Editing a minibinder against an AMP-binding enzyme C-terminal domain

The surface our binder covers has two parts: an exposed strand edge, where the backbone offers hydrogen bonds, and beside it a hydrophobic patch bordered by a helix, with charged residues around the rim. It belongs to an AMP-binding enzyme C-terminal domain-containing protein from Xanthomonadales. Every structure and binding outcome here is a computer prediction, and none comes from an experiment.

Here is the target: MAEAAVVGFPHPIKGQGIYAYVTLITGETPSEALHQELLTRVRKEIGAIAIPDHVQWTPNLPKTRSGKIMRRILRKIAENAPDQLGDTSTLADPSIVDLLLNERLKH

And here is the starting binder, 92 residues long: DDDDEELLRIDIEFPKNDDFTLTVTLYKTKNGKIKYEVEGKDAENEEKAEERKKKIEKALGKLKIPSNPKDFAVFLFKLIALVAFILEEEEN

Modelled complex:
Amino acid sequence: MAEAAVVGFPHPIKGQGIYAYVTLITGETPSEALHQELLTRVRKEIGAIAIPDHVQWTPNLPKTRSGKIMRRILRKIAENAPDQLGDTSTLADPSIVDLLLNERLKH
Amino acid sequence: DDDDEELLRIDIEFPKNDDFTLTVTLYKTKNGKIKYEVEGKDAENEEKAEERKKKIEKALGKLKIPSNPKDFAVFLFKLIALVAFILEEEEN
Repeated sequence: MAEAAVVGFPHPIKGQGIYAYVTLITGETPSEALHQELLTRVRKEIGAIAIPDHVQWTPNLPKTRSGKIMRRILRKIAENAPDQLGDTSTLADPSIVDLLLNERLKH
Repeated sequence: DDDDEELLRIDIEFPKNDDFTLTVTLYKTKNGKIKYEVEGKDAENEEKAEERKKKIEKALGKLKIPSNPKDFAVFLFKLIALVAFILEEEEN
């Protein structure tokens, strides 16, 4: 199964950008080459359109125990505001927050 | 149906449409057919949410249904870009 969550974030040039968090299904490995291949295919098939400004590859997404994606956490990470995450104890796997934050800081 | 295998789930919330949320789910039925469901919600305007849902469903019919892992990733990116385009177009 593959999942994605898309949120907005403040962008220094555009004002608002599009930030995508993506899990890959078995058999694909994240890389810059894969990212560029995907962008090229999208441009060819549907033209010049809004494409996510950032893509963060992740093995999993932050979910409640009921399986709902917690977009608030994803938005705050994309905004680079980890001090505003609030209570993360309702996450099924709280360790995902640290993983997502570490990847965000590499940008 | 509880027996269906979920293949792909995409949750979308764009900054210009904070009240609008969209979930697109692609799944494989027990008969081996590929189906997708679109759910759109807008707390302030259900009619607008339904209109957006219909546009997205129509656009999904134009996309190739993925049959392998790499095609699933390509499908995901196409869907993200298409939804962003549809939402931006409404502002013209």

The binder's first strand runs along that edge, with L7, R9, D11 and E13 making backbone hydrogen bonds to target A2, A4 and V6. Its second helix covers the patch, setting F77 among target H35, L38, L39, V55 and W57. Each mutant is made from, and compared with, the best design so far, which we call the current lead. Target residues are marked as such, and all others are the binder's.

1. We begin with F72L, and computed binding is essentially unchanged. In the second helix, F72 only grazes target I25, while the smaller leucine has no lasting contact with the target. The ring seems to contribute little in this design, and the starting binder remains the current lead.

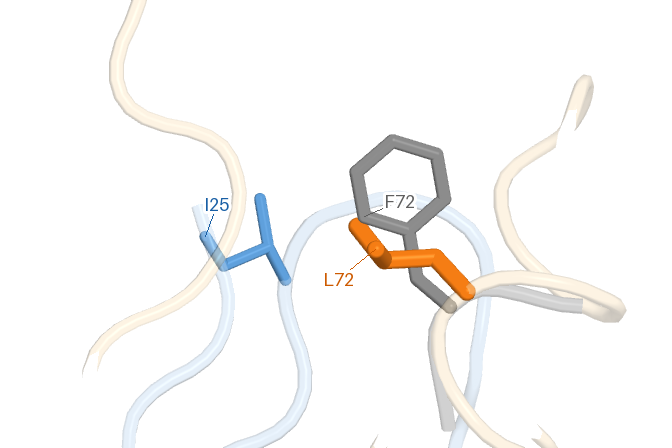
F72L beside target I25, with the old side chain gray, the new one orange and the target residue blue. Dashes in these pictures mark polar contacts in a single prediction; only those that persist from model to model count as bonds in the text.

2. With A81G, computed binding goes up. A81, in the second helix, rests against target I49, whereas glycine only brushes target I49 and A50. F77 trades target L38 for target V42, F85 leaves target I49, and K70 leaves target E28. Glycine usually destabilizes a helix, but removing the methyl group may let this one settle differently on the patch. We carry A81G forward.

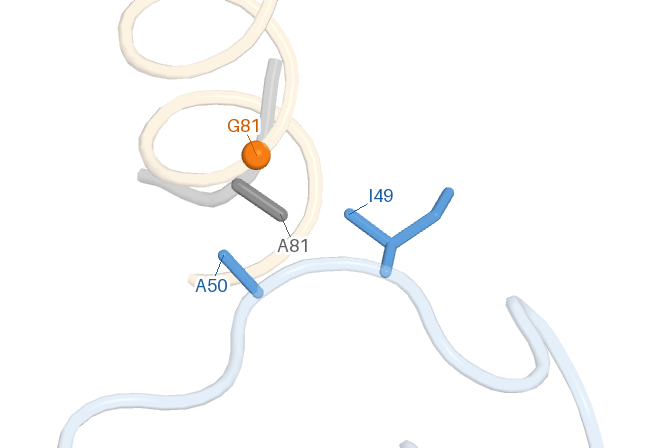
A81G with target I49 and A50, the old binder overlaid on the new pose.

3. The K70R mutant is expected to be a stronger binder. Near the start of the second helix, lysine touches target L38 and forms a salt bridge with target E37. Arginine keeps that bridge, adds one to target E28, and lies against target L34. Its broad guanidinium group probably suits a site between two acids. P69 also gains target G27 and E28, and R9 gains target M1, although the bridge from D71 to target R41 is among the losses. K70R joins the current lead.

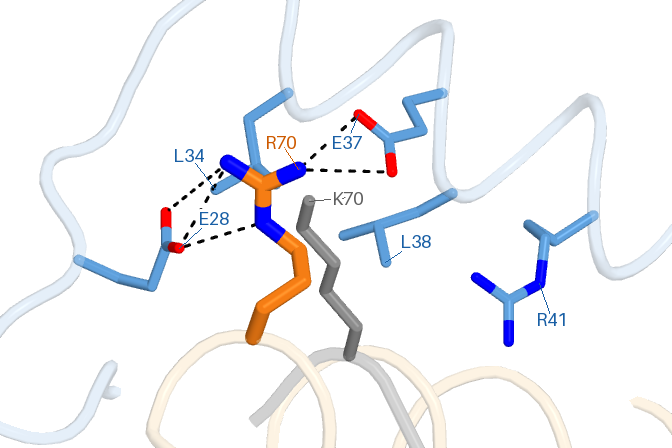
K70R among target E28, L34, E37, L38 and R41.

4. Next is D18P, and computed binding goes down. Neither residue at this loop position holds a contact with the target, yet R9, D11 and P69 lose touch with target M1, I69 and I25, respectively. Proline restricts the backbone, so the effect may travel through the loop's shape. We keep D18.

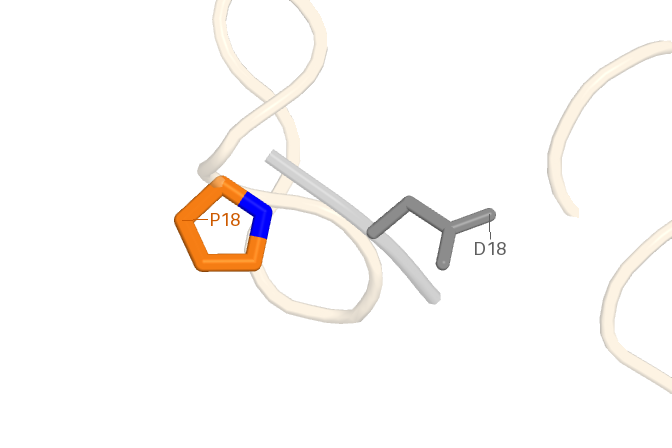
D18P, the old binder overlaid on the new pose, with no target residue near enough to draw.

5. L8F gives what is expected to be a weaker binder. In the first strand, both side chains lean on target A2, so the larger ring finds no new partner. Elsewhere, L76 moves from target A2 to target V22 and F77 gains target V42, while R9 loses target M1 and P69 loses target G27. These mixed changes offer no clear cause, and L8 stays.

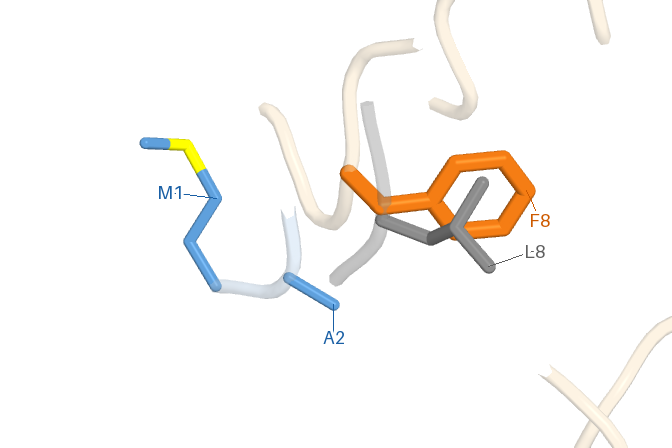
L8F next to target M1 and A2.

6. For R9F+F77I, computed binding goes down sharply. F9 keeps the strand's backbone bonds but touches target I69 in place of target M1. On the helix, I77 holds target L39 and W57 and adds target V42, but gives up target L38 and V55, and the whole binder shifts. Isoleucine may fill the patch less well than a ring, though we cannot separate the two edits. Neither is kept.

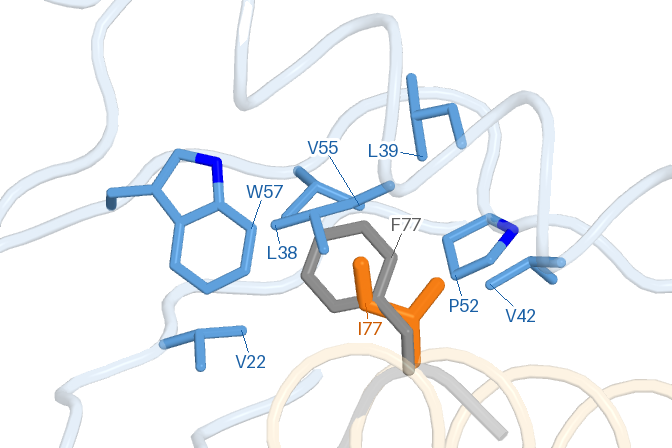
F77I surrounded by target V22, L38, L39, V42, P52, V55 and W57.

7. Now take R9K+I10V: computed binding goes up. K9 preserves the contact with target M1 and the backbone bonds to target A2 and A4, and V10 sits on target A4 as isoleucine does. D11 leaves target I69, L76 leaves target A2, and R70 comes near the like charge of target R41. The contacts do not explain the gain, and neither edit can claim it alone. Both enter the current lead.

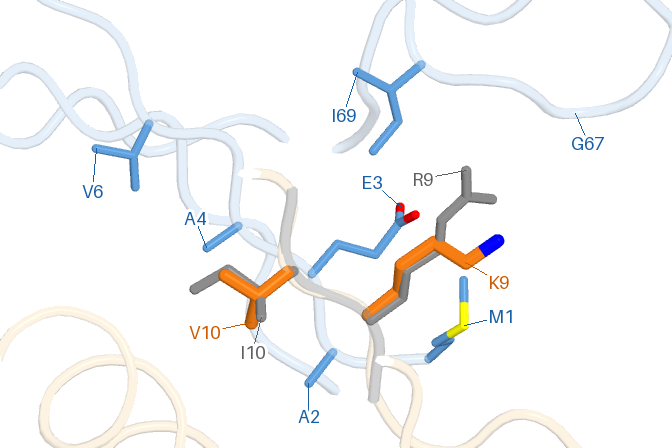
R9K+I10V with target M1, A2, E3, A4, V6, G67 and I69.

8. E6L+D11E is expected to be a much weaker binder. Both edits lie in the first strand. L6 touches target M1 as glutamate does, while E11 retains the backbone bonds and the salt bridge to target R71 and adds target I69. K9 loses target M1 and P69 loses target T26. With the main pairings intact, this mutant alone cannot tell us which edit is costly, and both are dropped.

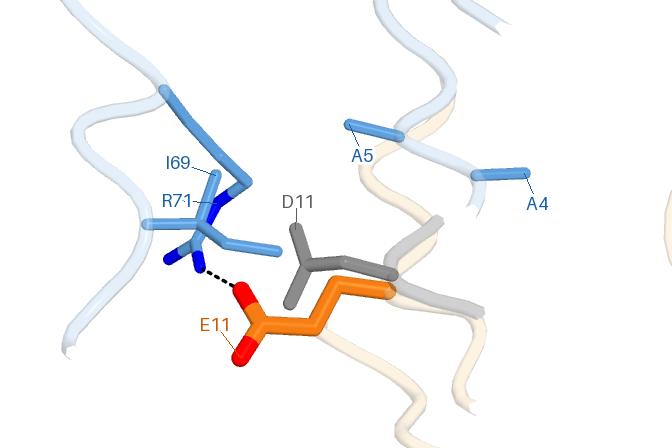
D11E with target A4, A5, I69 and R71.

9. Computed binding goes down with I65D. This loop position has no persistent target contact before or after. K78 stops resting against target E45, while D11 and E88 pick up target I69 and I49, respectively. Replacing a hydrophobic side chain with a charge may disturb the binder's own packing ahead of the second helix. The current lead stands.

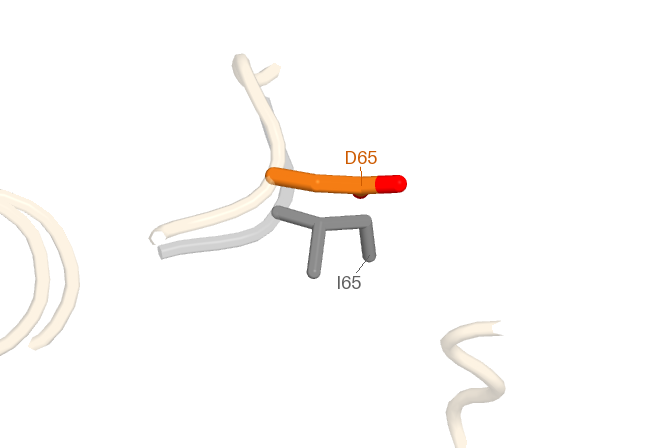
I65D, with no target residue close enough to show.

10. When we make A73L, computed binding goes down. From the second helix, alanine touches just target L38, while leucine also reaches target I25, E28, L34 and W57. E13 even gains a backbone bond to target G8, but K9, P15 and P69 lose target M1, Q16 and T26, respectively. Perhaps the extra bulk changes how the binder sits, at a cost the added contacts cannot repay. Alanine stays.

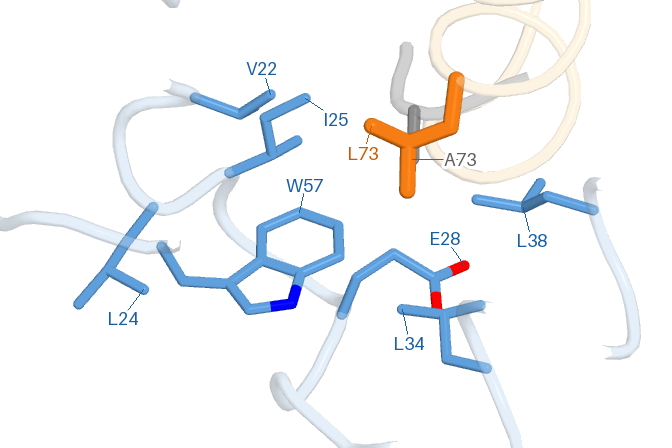
A73L among target V22, L24, I25, E28, L34, L38 and W57.

11. D11E+E88L sends computed binding far down. On the second helix, E88 has no stable target partner, whereas L88 meets target I18 and I49. E11 again keeps its bridge to target R71 and touches target I69, while the losses include K9 on target M1 and F14 on target V6. Whatever the new hydrophobic contacts offer, it does not rescue the pair, so we keep neither edit.

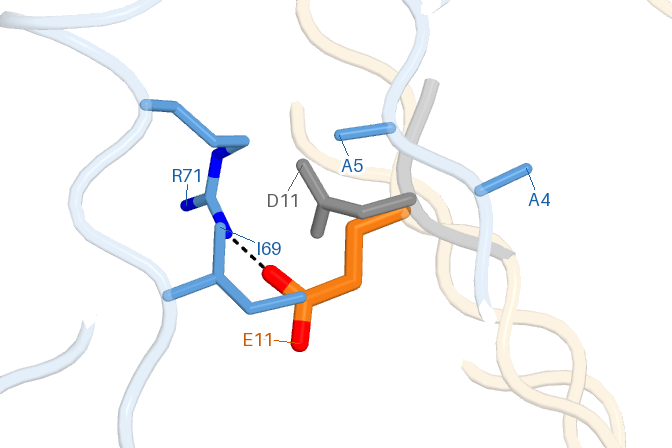
D11E beside target A4, A5, I69 and R71.

12. With E6L+F85A, we expect a much weaker binder. L6 still touches target M1, but K9 no longer does. Cutting F85 back to alanine removes its contact with target I49, which plausibly loosens that end of the second helix, although the cost cannot be assigned to one edit. The current lead is unchanged.

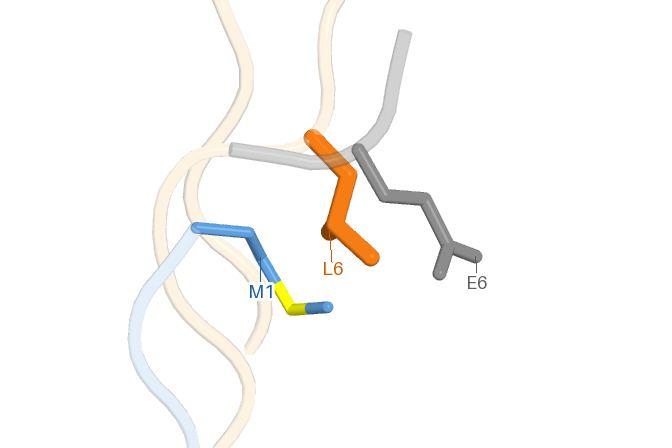
E6L beside target M1.

13. Here is D11E alone, and computed binding goes down steeply. The backbone bonds to target A4 and A6's neighbour V6 are not at issue in the way one might guess, as they persist along with the bridge to target R71. E11 adds target I69, while K9 loses target M1 and P69 loses target T26. The charge is the same, so the extra methylene is the likely problem, perhaps making the bridge awkward to form. This edit could account for the drops in mutants 8 and 11. We keep D11.

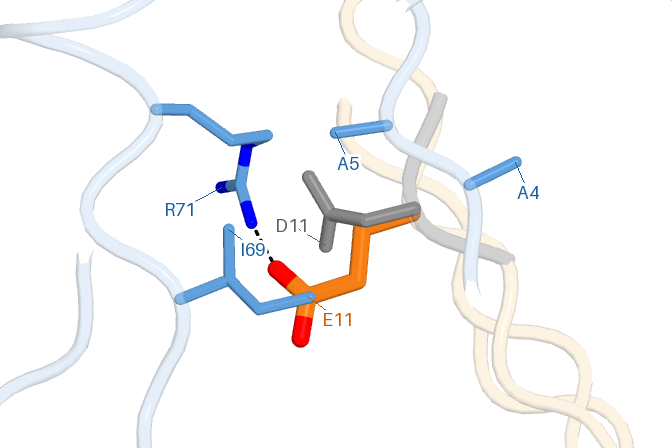
D11E and the nearby target residues A4, A5, I69 and R71.

14. D11E+K78L is expected to be a far weaker binder. E11 keeps its bridge and lies against target I69 and R71. On the second helix, L78 exchanges lysine's salt bridge to target E45 for nonpolar contact with target V42, E45 and I46. Since D11E is so costly by itself, we learn little about K78L, and both are set aside.

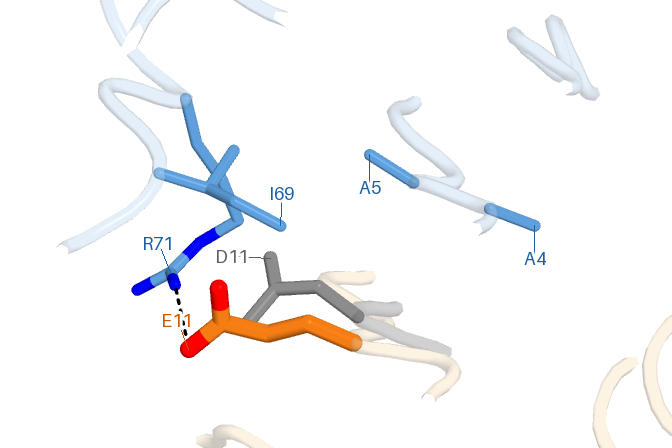
D11E shown with target A4, A5, I69 and R71.

15. For E6L by itself, computed binding goes down. Leucine maintains the contact with target M1, but K9 loses that same partner and F77 loses target H35, despite gains such as a backbone bond from E13 to target G8. A charged side chain may suit this end of the strand better than a greasy one. E6 stays.

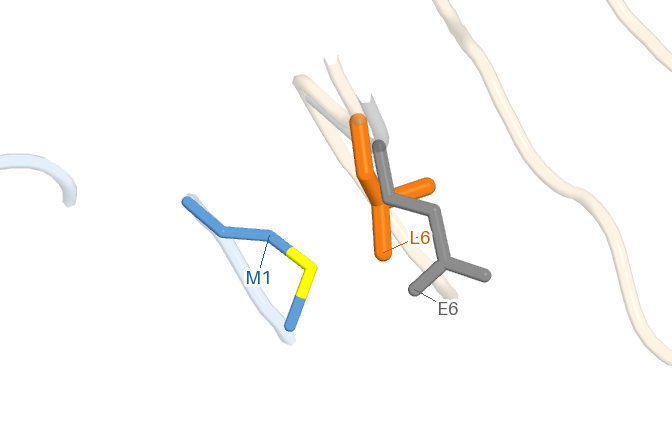
E6L with target M1.

16. With D11Y+L76F, computed binding goes down a long way. Y11 keeps the backbone bonds, hydrogen-bonds to target E3 and touches target A5, L61 and I69, but forfeits the bridge to target R71. In the second helix, F76 extends leucine's contact with target E3 to target A2, A4 and V22. The result fits a need for a short acid at position 11, though L76F may share the blame. Neither is adopted.

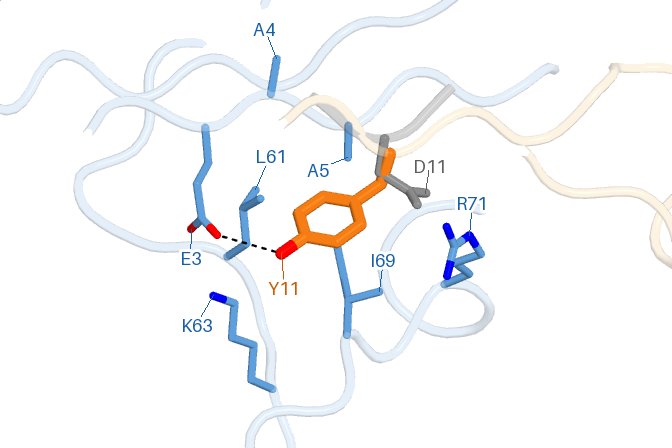
D11Y among target E3, A4, A5, L61, K63, I69 and R71.

The best design overall is mutant 7, which carries R9K+I10V+K70R+A81G. It is expected to be a much stronger binder than the start, and its interface is predicted with confidence.

Its sequence is: DDDDEELLKVDIEFPKNDDFTLTVTLYKTKNGKIKYEVEGKDAENEEKAEERKKKIEKALGKLKIPSNPRDFAVFLFKLIGLVAFILEEEEN

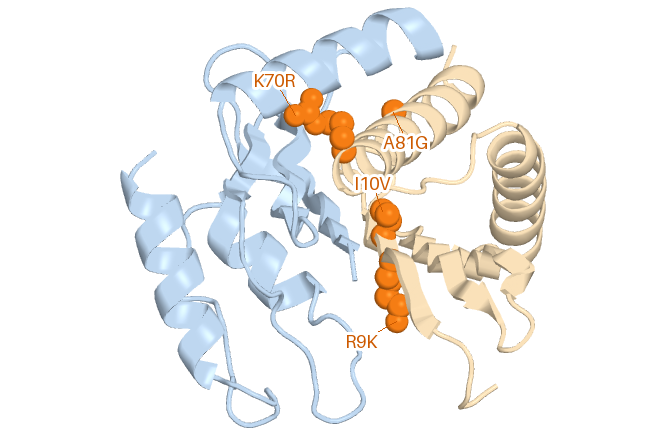
The final complex, with the target pale blue, the binder pale orange and the side chains that differ from the start as orange spheres.

So what does this target want? The predictions favor a strand whose positions 7, 9, 11 and 13 pair with the backbone of target A2, A4 and V6. The clearest preference is for aspartate at 11, facing target R71, with E13 nearby bridging to target R75. Lysine at 9 and valine at 10 are favored as a pair, along with glutamate at 6 and leucine at 8.

On the helix, the predictions favor arginine at 70 between target E28 and E37, and small residues at 73 and 81, alanine and glycine respectively. The best design also keeps F77 in the hydrophobic patch, K78 against target E45 and F85 on target I49, though these are only ever edited in pairs. What the predictions disfavor is a longer side chain at 11, added bulk at 8 or 73, leucine at 6, and, even away from the interface, proline at 18 or aspartate at 65. On this surface, touching more of the target does not by itself raise computed binding.